# Fitting a nanobody to the helical face of an HPt domain

The nanobody in this study covers a helical surface of an HPt domain-containing protein from Pseudomonadota. Much of that surface is made of leucine, valine, alanine and proline, with charged and aromatic side chains alongside. Every structure here, and every gain, loss or tie in binding, is a computational estimate rather than a measurement.

Target: MDEILVDWDEFRATRTQLGAAFVRILGYFREDGTKSVAAIEEAMRARDPRGLVMPAHTLKSEARQFGGEKLGALAEDIEMFARHCVESQTSPDEYLPRVVALRPLFEQTLAALEREANPLVQRRPATFGRAVGY

Starting nanobody: QVQLQESGGGLVQPGGSLRLSCAASGRISGINVMSWFRQAPGKEREFVATALSIGGVTFYADSVQGRFTVSRDNAKNTVYLQMNSLKPEDTAVYYCAIDDFSSRRPLYRYWGQGTQVTVSS

Predicted starting complex, target first:
């Protein structure tokens, strides 16, 4: 459920803090998050734990900015595991199932954030939308 | 506090099919992975197949790709392994396991007791 994916108190605080820039900054998260997930997948395919570290770190921070706590926690988990693999010179292979979970979690998290950020997209075609001029 | 119960194992001829089931009892909430592993006598336990709780994502060990299909019914907390074109090399005890992402290690906190699959002419 969406409330499990997102801390809506954190989401609202960030929306208040960013004001008019909020929708634009969420759009940057869509772009940056897409790149981070792809970089993590490529690094895992190459069995390159060093290549996992920075995109996981970035995704962790950006997801949490919007209250995407489940996504942020998974990204942090991948980051910390990757750092361990680098230090111990071991393969990241055992984390493959968690890495492959990242893309669907990112997509579901982003969809929840965008649905809440843009009420007109979520509205039914009924007349409830008297503020529809937006 | 999750308990796993595998079923569906048995004796089958080469080229035959079996369908394994693994029912989970207890609460499985959030993002998780249900996986199948197998262990033949005198060998290490090896990964077979995985099904994520989200996104419909599955993936397989190379040795079973194209012959085995994993699926899950989230409403029943059950994962299935359809095994086709079975070979004597597939003879093993098959285990179901869940990774609930609750810690970095161990990755799979919950394991079933296993079900025997024997492929013999």
């Amino acid at each position: 459920m969406d409330e499990i994916l997102v801390d809506w108190d954190e989401f609202r605080a960030t929306r208040t803090q960013l004001g008019a820039a909020f929708v634009r900054i969420l759009g940057y998260f869509r772009e940056d998050g897409t790149k981070s997930v792809a970089a993590i997948e490529e690094a895992m395919r190459a069995r390159d734990p060093r290549g996992l570290v920075m995109p996981a770190h970035t995704l962790k921070s950006e997801a949490r900015q919007f209250g995407g706590e489940k996504l942020g926690a998974l990204a942090e988990d991948i980051e910390m595991f990757a750092r361990h693999c680098v230090e111990s010179q071991t393969s990241p292979d055992e984390y493959l199932p968690r890495v492959v979970a990242l893309r669907p979690l990112f997509e579901q998290t982003l969809a929840a954030l965008e649905r809440e950020a843009n009420p007109l997209v979520q509205r039914r075609p009924a007349t409830f939308g008297r503020a529809v001029g937006y | 506090q999750v308990q796993l119960q595998e079923s569906g194992g048995g004796l089958v001829q080469p080229g035959g099919s079996l369908r394994l089931s693994c029912a989970a009892s207890g609460r499985i909430s959030g993002i998780n992975v249900m996986s199948w592993f197998r262990q033949a006598p005198g060998k290490e336990r090896e990964f077979v197949a995985t099904a994520l709780s989200i996104g419909g994502v599955t993936f397989y060990a190379d040795s079973v790709q194209g012959r085995f299909t994993v699926s899950r019914d989230n409403a029943k907390n059950t994962v299935y392994l359809q095994m086709n074109s079975l070979k004597p090399e597939d003879t093993a005890v098959y285990y179901c396991a869940i990774d609930d992402f609750s810690s970095r290690r161990p990755l799979y906190r919950y394991w079933g007791q296993g079900t025997q699959v024997t492929v013999s002419s």

Residues are numbered sequentially along each chain, without an antibody numbering scheme. At the start, the binder's CDR2 lies along the target stretch from L96 to Q108, CDR1 touches target P97 and L105, and CDR3 surrounds target R98 and reaches target D77. Each round mutates the incumbent, the best binder so far, and is compared with it.

## Round 1: F101Y

Binder F101, in CDR3, rests against target L74, R98 and A101. The F101Y variant is predicted to bind far less avidly than the incumbent. No reliable bound arrangement emerges. Tyrosine adds only a hydroxyl, which may be hard to accommodate among these largely nonpolar contacts.

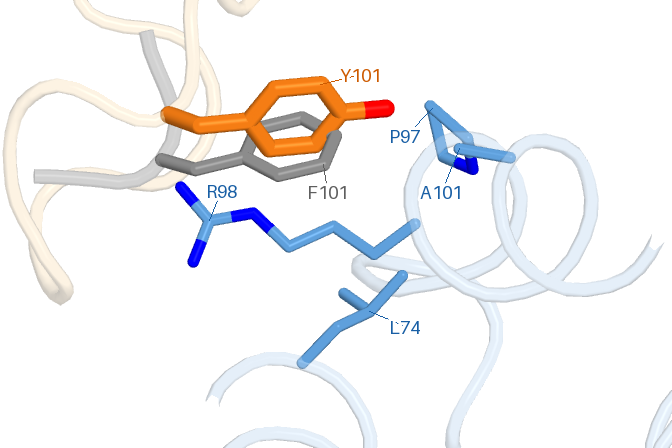
F101Y beside target L74, P97, R98 and A101, with the old side chain gray, the new one orange and target residues blue. Each close-up shows one of several predicted models, with close polar atoms joined by dashes; the text goes by what most predictions agree on, which may be fewer bonds.

## Round 2: F101Q

Glutamine now replaces the same phenylalanine, next to target L74, R98 and A101. With F101Q, the binder is expected to grip the target much worse, and again it cannot be placed reliably. Both losses suggest that this site dislikes polar groups.

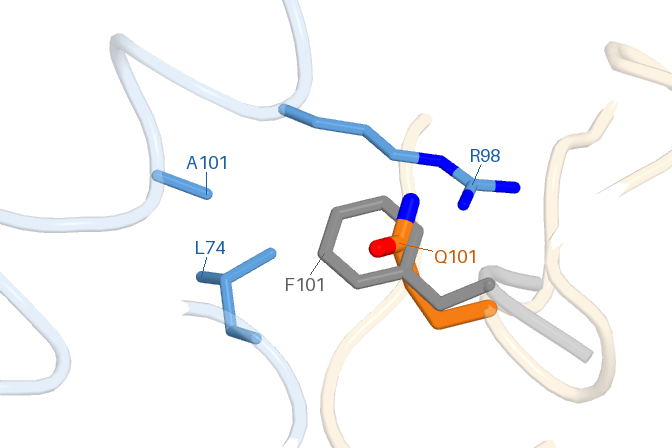
F101Q laid onto the incumbent's pose, with target L74, R98 and A101.

## Round 3: G55L/V57F

In CDR2, binder G55 grazes target P104 and Q108, while binder V57 sits on target V100. Were the binder to take on G55L/V57F, the predicted result would be a large loss of binding. The complex is too uncertain to read. Added bulk could crowd the helix, or the loop may need glycine's flexibility.

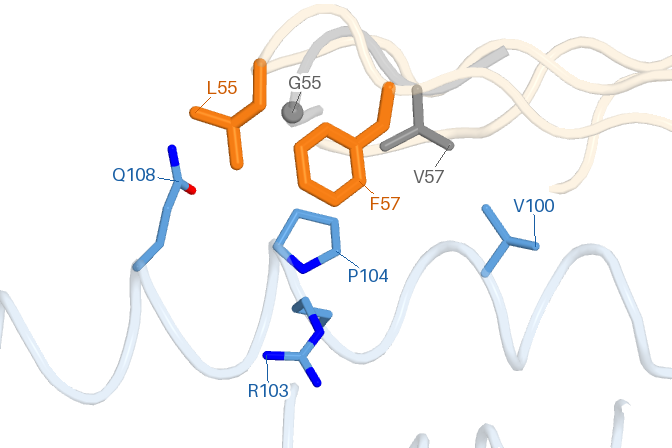
G55L/V57F with target V100, R103, P104 and Q108.

## Round 4: S102G/R105K

Both CDR3 residues are peripheral: binder S102 brushes target R98, and binder R105 brushes target H84. Once S102G/R105K is introduced, the nanobody is predicted to become a weaker binder.

It also shifts on the target. Binder K105 forms a salt bridge with target D2 but approaches the like-charged K70, and binder G102 skims target E3, A73 and D77. Binder L52 gains target P104, while binder V33 loses target P97 and binder R104 loses its salt bridge to target D77. The new contacts apparently do not repay the disruption.

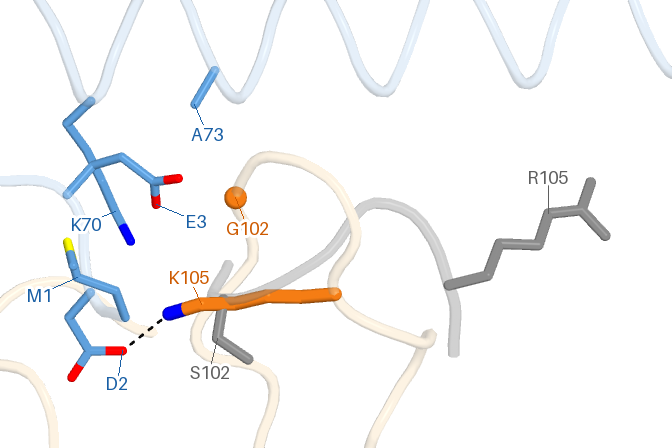
S102G/R105K with the old binder laid onto the new pose, near target D2, E3, K70 and A73.

## Round 5: L107Y

Binder L107, in CDR3, nestles against target E94, Y95 and R98. If edited by L107Y, the binder is predicted to bind less strongly.

The tyrosine keeps only a glancing contact with target R98. Binder R104 gains backbone hydrogen bonds to target Y95 and R98, and binder P106 meets target E94, but binder V33 and F101 lose target P97 and L74, respectively. A flat ring probably fits this niche less well than branched leucine.

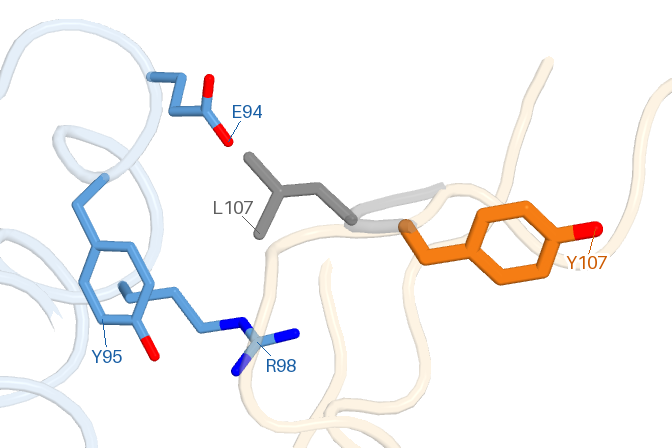
L107Y with target E94, Y95 and R98.

## Round 6: L52M

Binder L52, in CDR2, covers target V100 and A101. What is modeled here is L52M, and it appears to impair binding severely. Without a dependable complex the cause is uncertain, though methionine's longer reach may be awkward so near the helix.

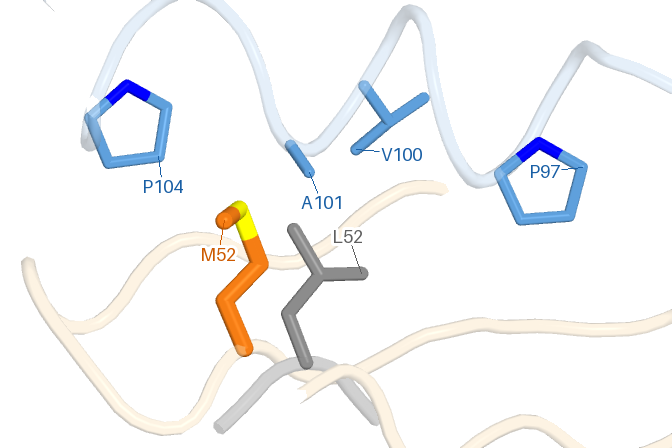
L52M with target P97, V100, A101 and P104.

## Round 7: G55L/V57R

Binder G55, near target P104 and Q108, again becomes leucine, while binder V57, on target V100, becomes arginine. The G55L/V57R variant is expected to bind far less avidly than the incumbent, and it finds no convincing placement. Arginine is a poor chemical partner for valine, but G55L is shared with round 3 and could explain both losses.

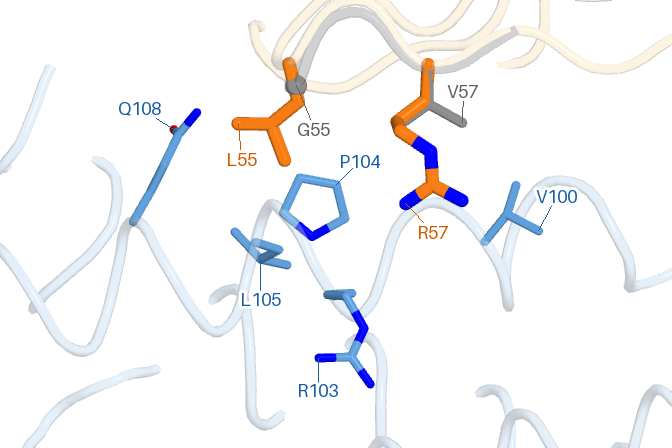
G55L/V57R laid onto the incumbent's pose, with target V100, R103, P104 and Q108.

## Round 8: I54L/D99G

Binder I54, in CDR2, contacts target P104, L105 and Q108, and binder D99, in CDR3, forms a salt bridge with target R98. With I54L/D99G, the predicted grip is much worse. No trustworthy complex results. Removing the charge partner of target R98 is a plausible cause, but the reshaped side chain at binder position 54 may also contribute.

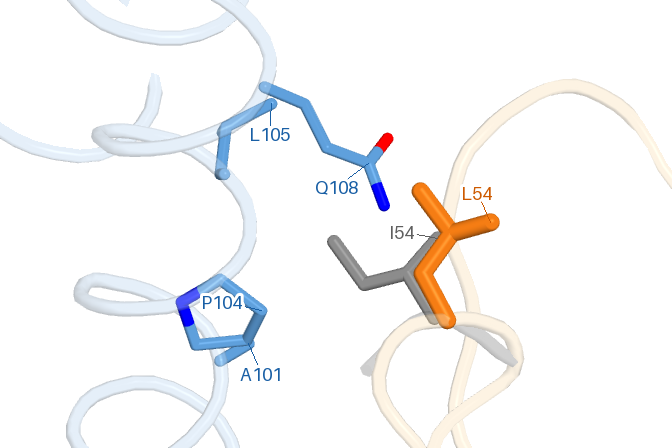
I54L laid onto the incumbent's pose, with target A101, P104, L105 and Q108.

## Round 9: R105G

Binder R105 makes only light contact with target H84. Were the binder to take on R105G, the computed result would be a large loss of binding, with no well-defined complex. So faint a contact does not explain this; perhaps glycine makes CDR3 too flexible.

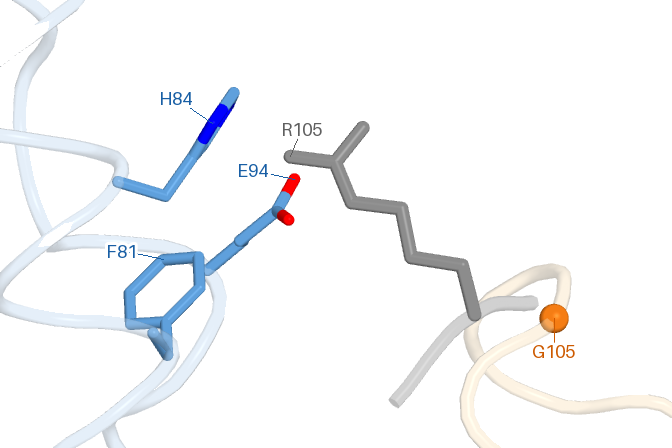
R105G laid onto the incumbent's pose, with target F81, H84 and E94.

## Round 10: R104Y

Binder R104, in CDR3, forms a salt bridge with target D77. Once R104Y is introduced, the nanobody is predicted to become a tighter binder, and this variant is the new incumbent.

The tyrosine lies against target D77, M80 and F81 and makes a backbone hydrogen bond to target Y95. Neighboring binder R105 now contacts target F81 and hydrogen-bonds to H84, although binder V33 loses target P97. Covering methionine and phenylalanine with a ring seems worth more than the salt bridge, since exposed charge pairs compete with water.

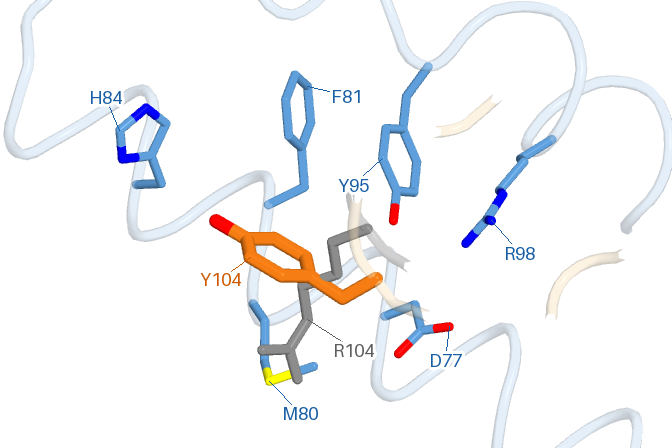
R104Y with target D77, M80, F81, H84 and Y95.

## Round 11: R105K/L107F

Binder R105 now engages target F81 and H84 and forms a salt bridge with E94, while binder L107 rests on target E94, Y95 and R98. If edited by R105K/L107F, the binder is expected to bind far less strongly.

The lysine retains only packing with target H84, and the phenylalanine just skims target R98. Binder P106 gains target F81 and E94, and binder V33 regains target P97, to little apparent benefit. The ring's poor contact echoes round 5, though the loss of arginine's polar bonds could matter as much.

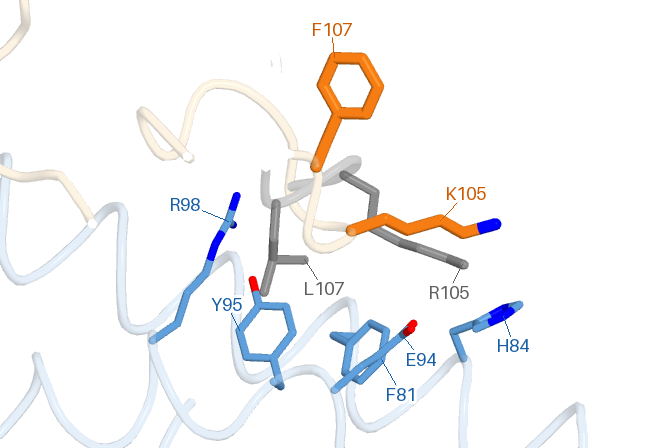
R105K/L107F with target F81, H84, E94, Y95 and R98.

## Round 12: I54L/Y104R

Binder I54 touches target P104, L105 and Q108, and binder Y104 covers target D77, M80 and F81. Here I54L/Y104R is modeled, and it appears to impair binding greatly.

The leucine trades target P104 for M1. The arginine restores the salt bridge to target D77 but misses F81. Binder L52 also loses target V100, binder F59 loses target P97, and binder R105 loses its hydrogen bond to target H84. Both loops seem less well seated, so blame cannot be assigned to one mutation.

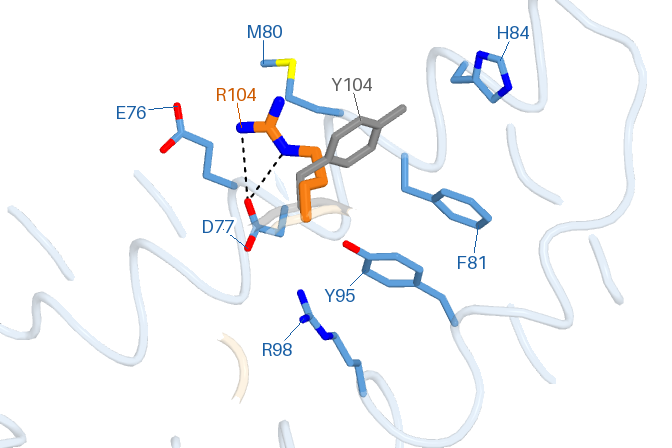
Y104R with target D77, M80, F81, H84 and Y95.

## Round 13: F59L/P106K

Binder F59, in CDR2, sits on target L96, P97 and V100, while binder P106, in CDR3, grazes target R98. The F59L/P106K variant is predicted to bind more avidly than the incumbent, and replaces it.

Both new residues keep their predecessors' contacts. Binder G30 gains a backbone hydrogen bond to target E3, and binder V33 returns to target P97. A smaller side chain at 59, or a backbone freed from proline at 106, may let the binder settle better; neither is tested alone.

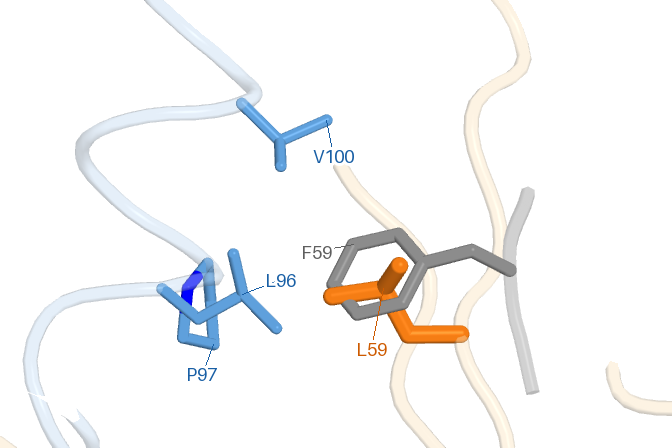
F59L with target L96, P97 and V100.

## Round 14: I54P

Binder I54 lies against target P104, L105 and Q108. With I54P, the binder is predicted to grip the target much worse, and its position is unresolved. Proline shortens the side chain and constrains the backbone, either of which could spoil the fit of CDR2.

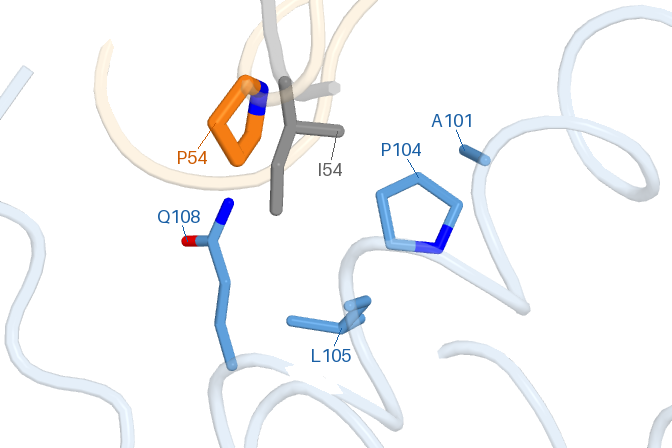
I54P laid onto the incumbent's pose, with target A101, P104, L105 and Q108.

## Round 15: I31K/V57Y

Binder I31, in CDR1, contacts target E3, K70 and L105, and binder V57 rests on target V100. Were the binder to take on I31K/V57Y, the expected result would be a large loss of binding. No credible complex forms in the model. Lysine might be repelled by target K70, and tyrosine might be too bulky, but the effects cannot be separated.

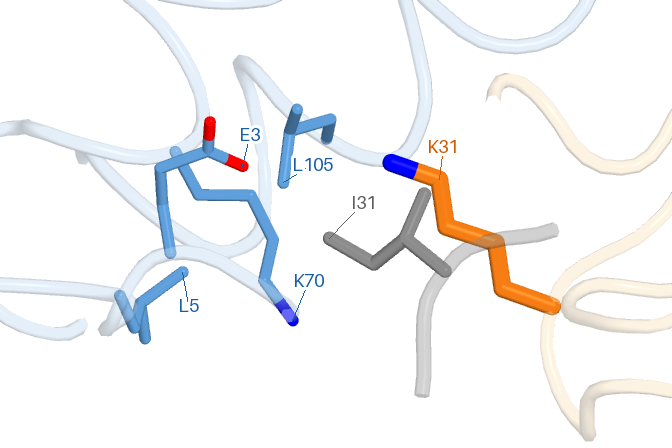
I31K with target E3, L5, K70 and L105.

## Round 16: L52T

Binder L52 contacts target V100 and A101. Once L52T is introduced, the nanobody is computed to be a tighter binder and becomes the incumbent.

The threonine keeps only target A101, and binder G30 and I31 both lose target E3. These contacts do not explain the gain. Taken with L52M, it suggests that this position suits a short side chain.

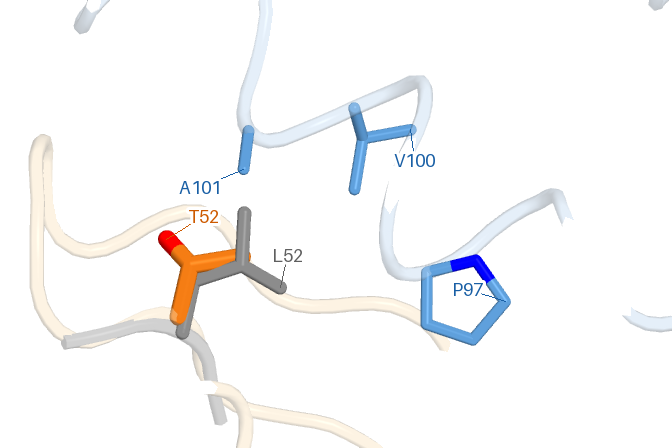
L52T with target P97, V100 and A101.

## Round 17: F101L/Y104R

Binder F101 contacts target L74 and R98, and binder Y104 covers target D77, M80 and F81. If edited by F101L/Y104R, the binder is predicted to bind less strongly.

The leucine no longer reaches target L74, and the arginine gives up target F81 without forming a salt bridge. Binder I31 regains target E3. Each mutation removes a ring and a hydrophobic contact, so either could account for the loss.

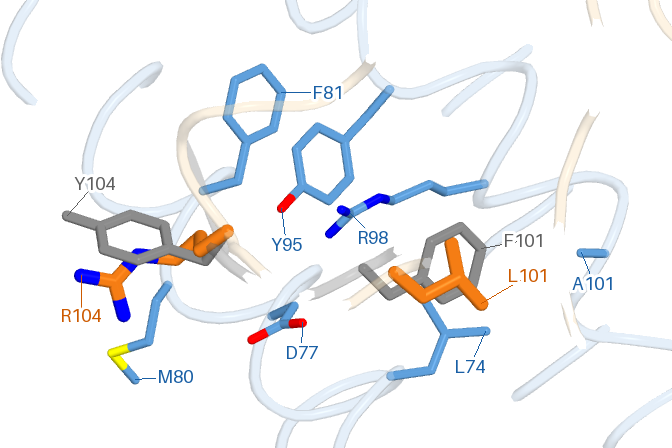
F101L/Y104R with target L74, D77, M80, F81 and R98.

## Round 18: G55F/Y104R

Binder G55 brushes target P104 and Q108, while binder Y104 lies on target D77, M80 and F81. Modeling G55F/Y104R suggests that it impairs binding, so the incumbent stays.

The phenylalanine settles against target P104, binder T52 gains target V100, and binder F101 gains target A101. The arginine pairs with target D77 but again misses F81. Round 10 makes Y104R the likelier culprit, leaving the effect of G55F itself unknown.

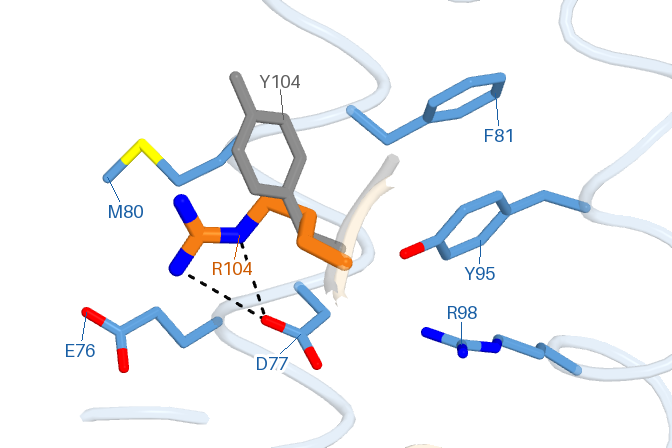
Y104R with target D77, M80, F81, Y95 and R98.

## The resulting design

The best design comes from round 16 and carries L52T/F59L/R104Y/P106K. It is predicted to bind far better than the starting nanobody, with a confidently modeled interface.

Final nanobody: QVQLQESGGGLVQPGGSLRLSCAASGRISGINVMSWFRQAPGKEREFVATATSIGGVTLYADSVQGRFTVSRDNAKNTVYLQMNSLKPEDTAVYYCAIDDFSSYRKLYRYWGQGTQVTVSS

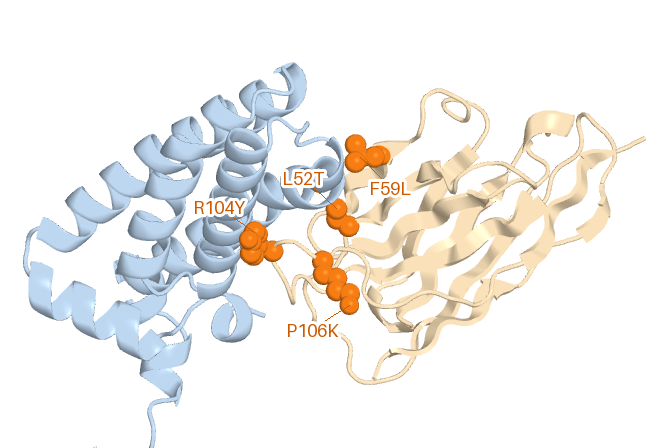
The final complex, with the target pale blue, the binder pale orange and the side chains that differ from the start as orange spheres.

## What this target wants

Around target R98, the predictions favor keeping the binder's D99 salt bridge and S103 backbone hydrogen bond, flanked by phenylalanine at 101 and leucine at 107. They disfavor polar replacements at binder 101 and aromatic rings at 107. At binder 104, they prefer tyrosine, which covers target M80 and F81, to arginine, despite the nearby acidic target D77. They also favor keeping arginine at binder 105, beside target H84.

Along the target helix from L96 to Q108, the predictions favor compact binder side chains: threonine at 52, isoleucine at 54, valine at 57 and leucine at 59, the last tested only alongside K106. Methionine at 52 and proline at 54 are the clearest things to avoid there. Larger residues at binder 55 and 57, and lysine at 31, appear only in losing pairs, so the evidence against them is less direct.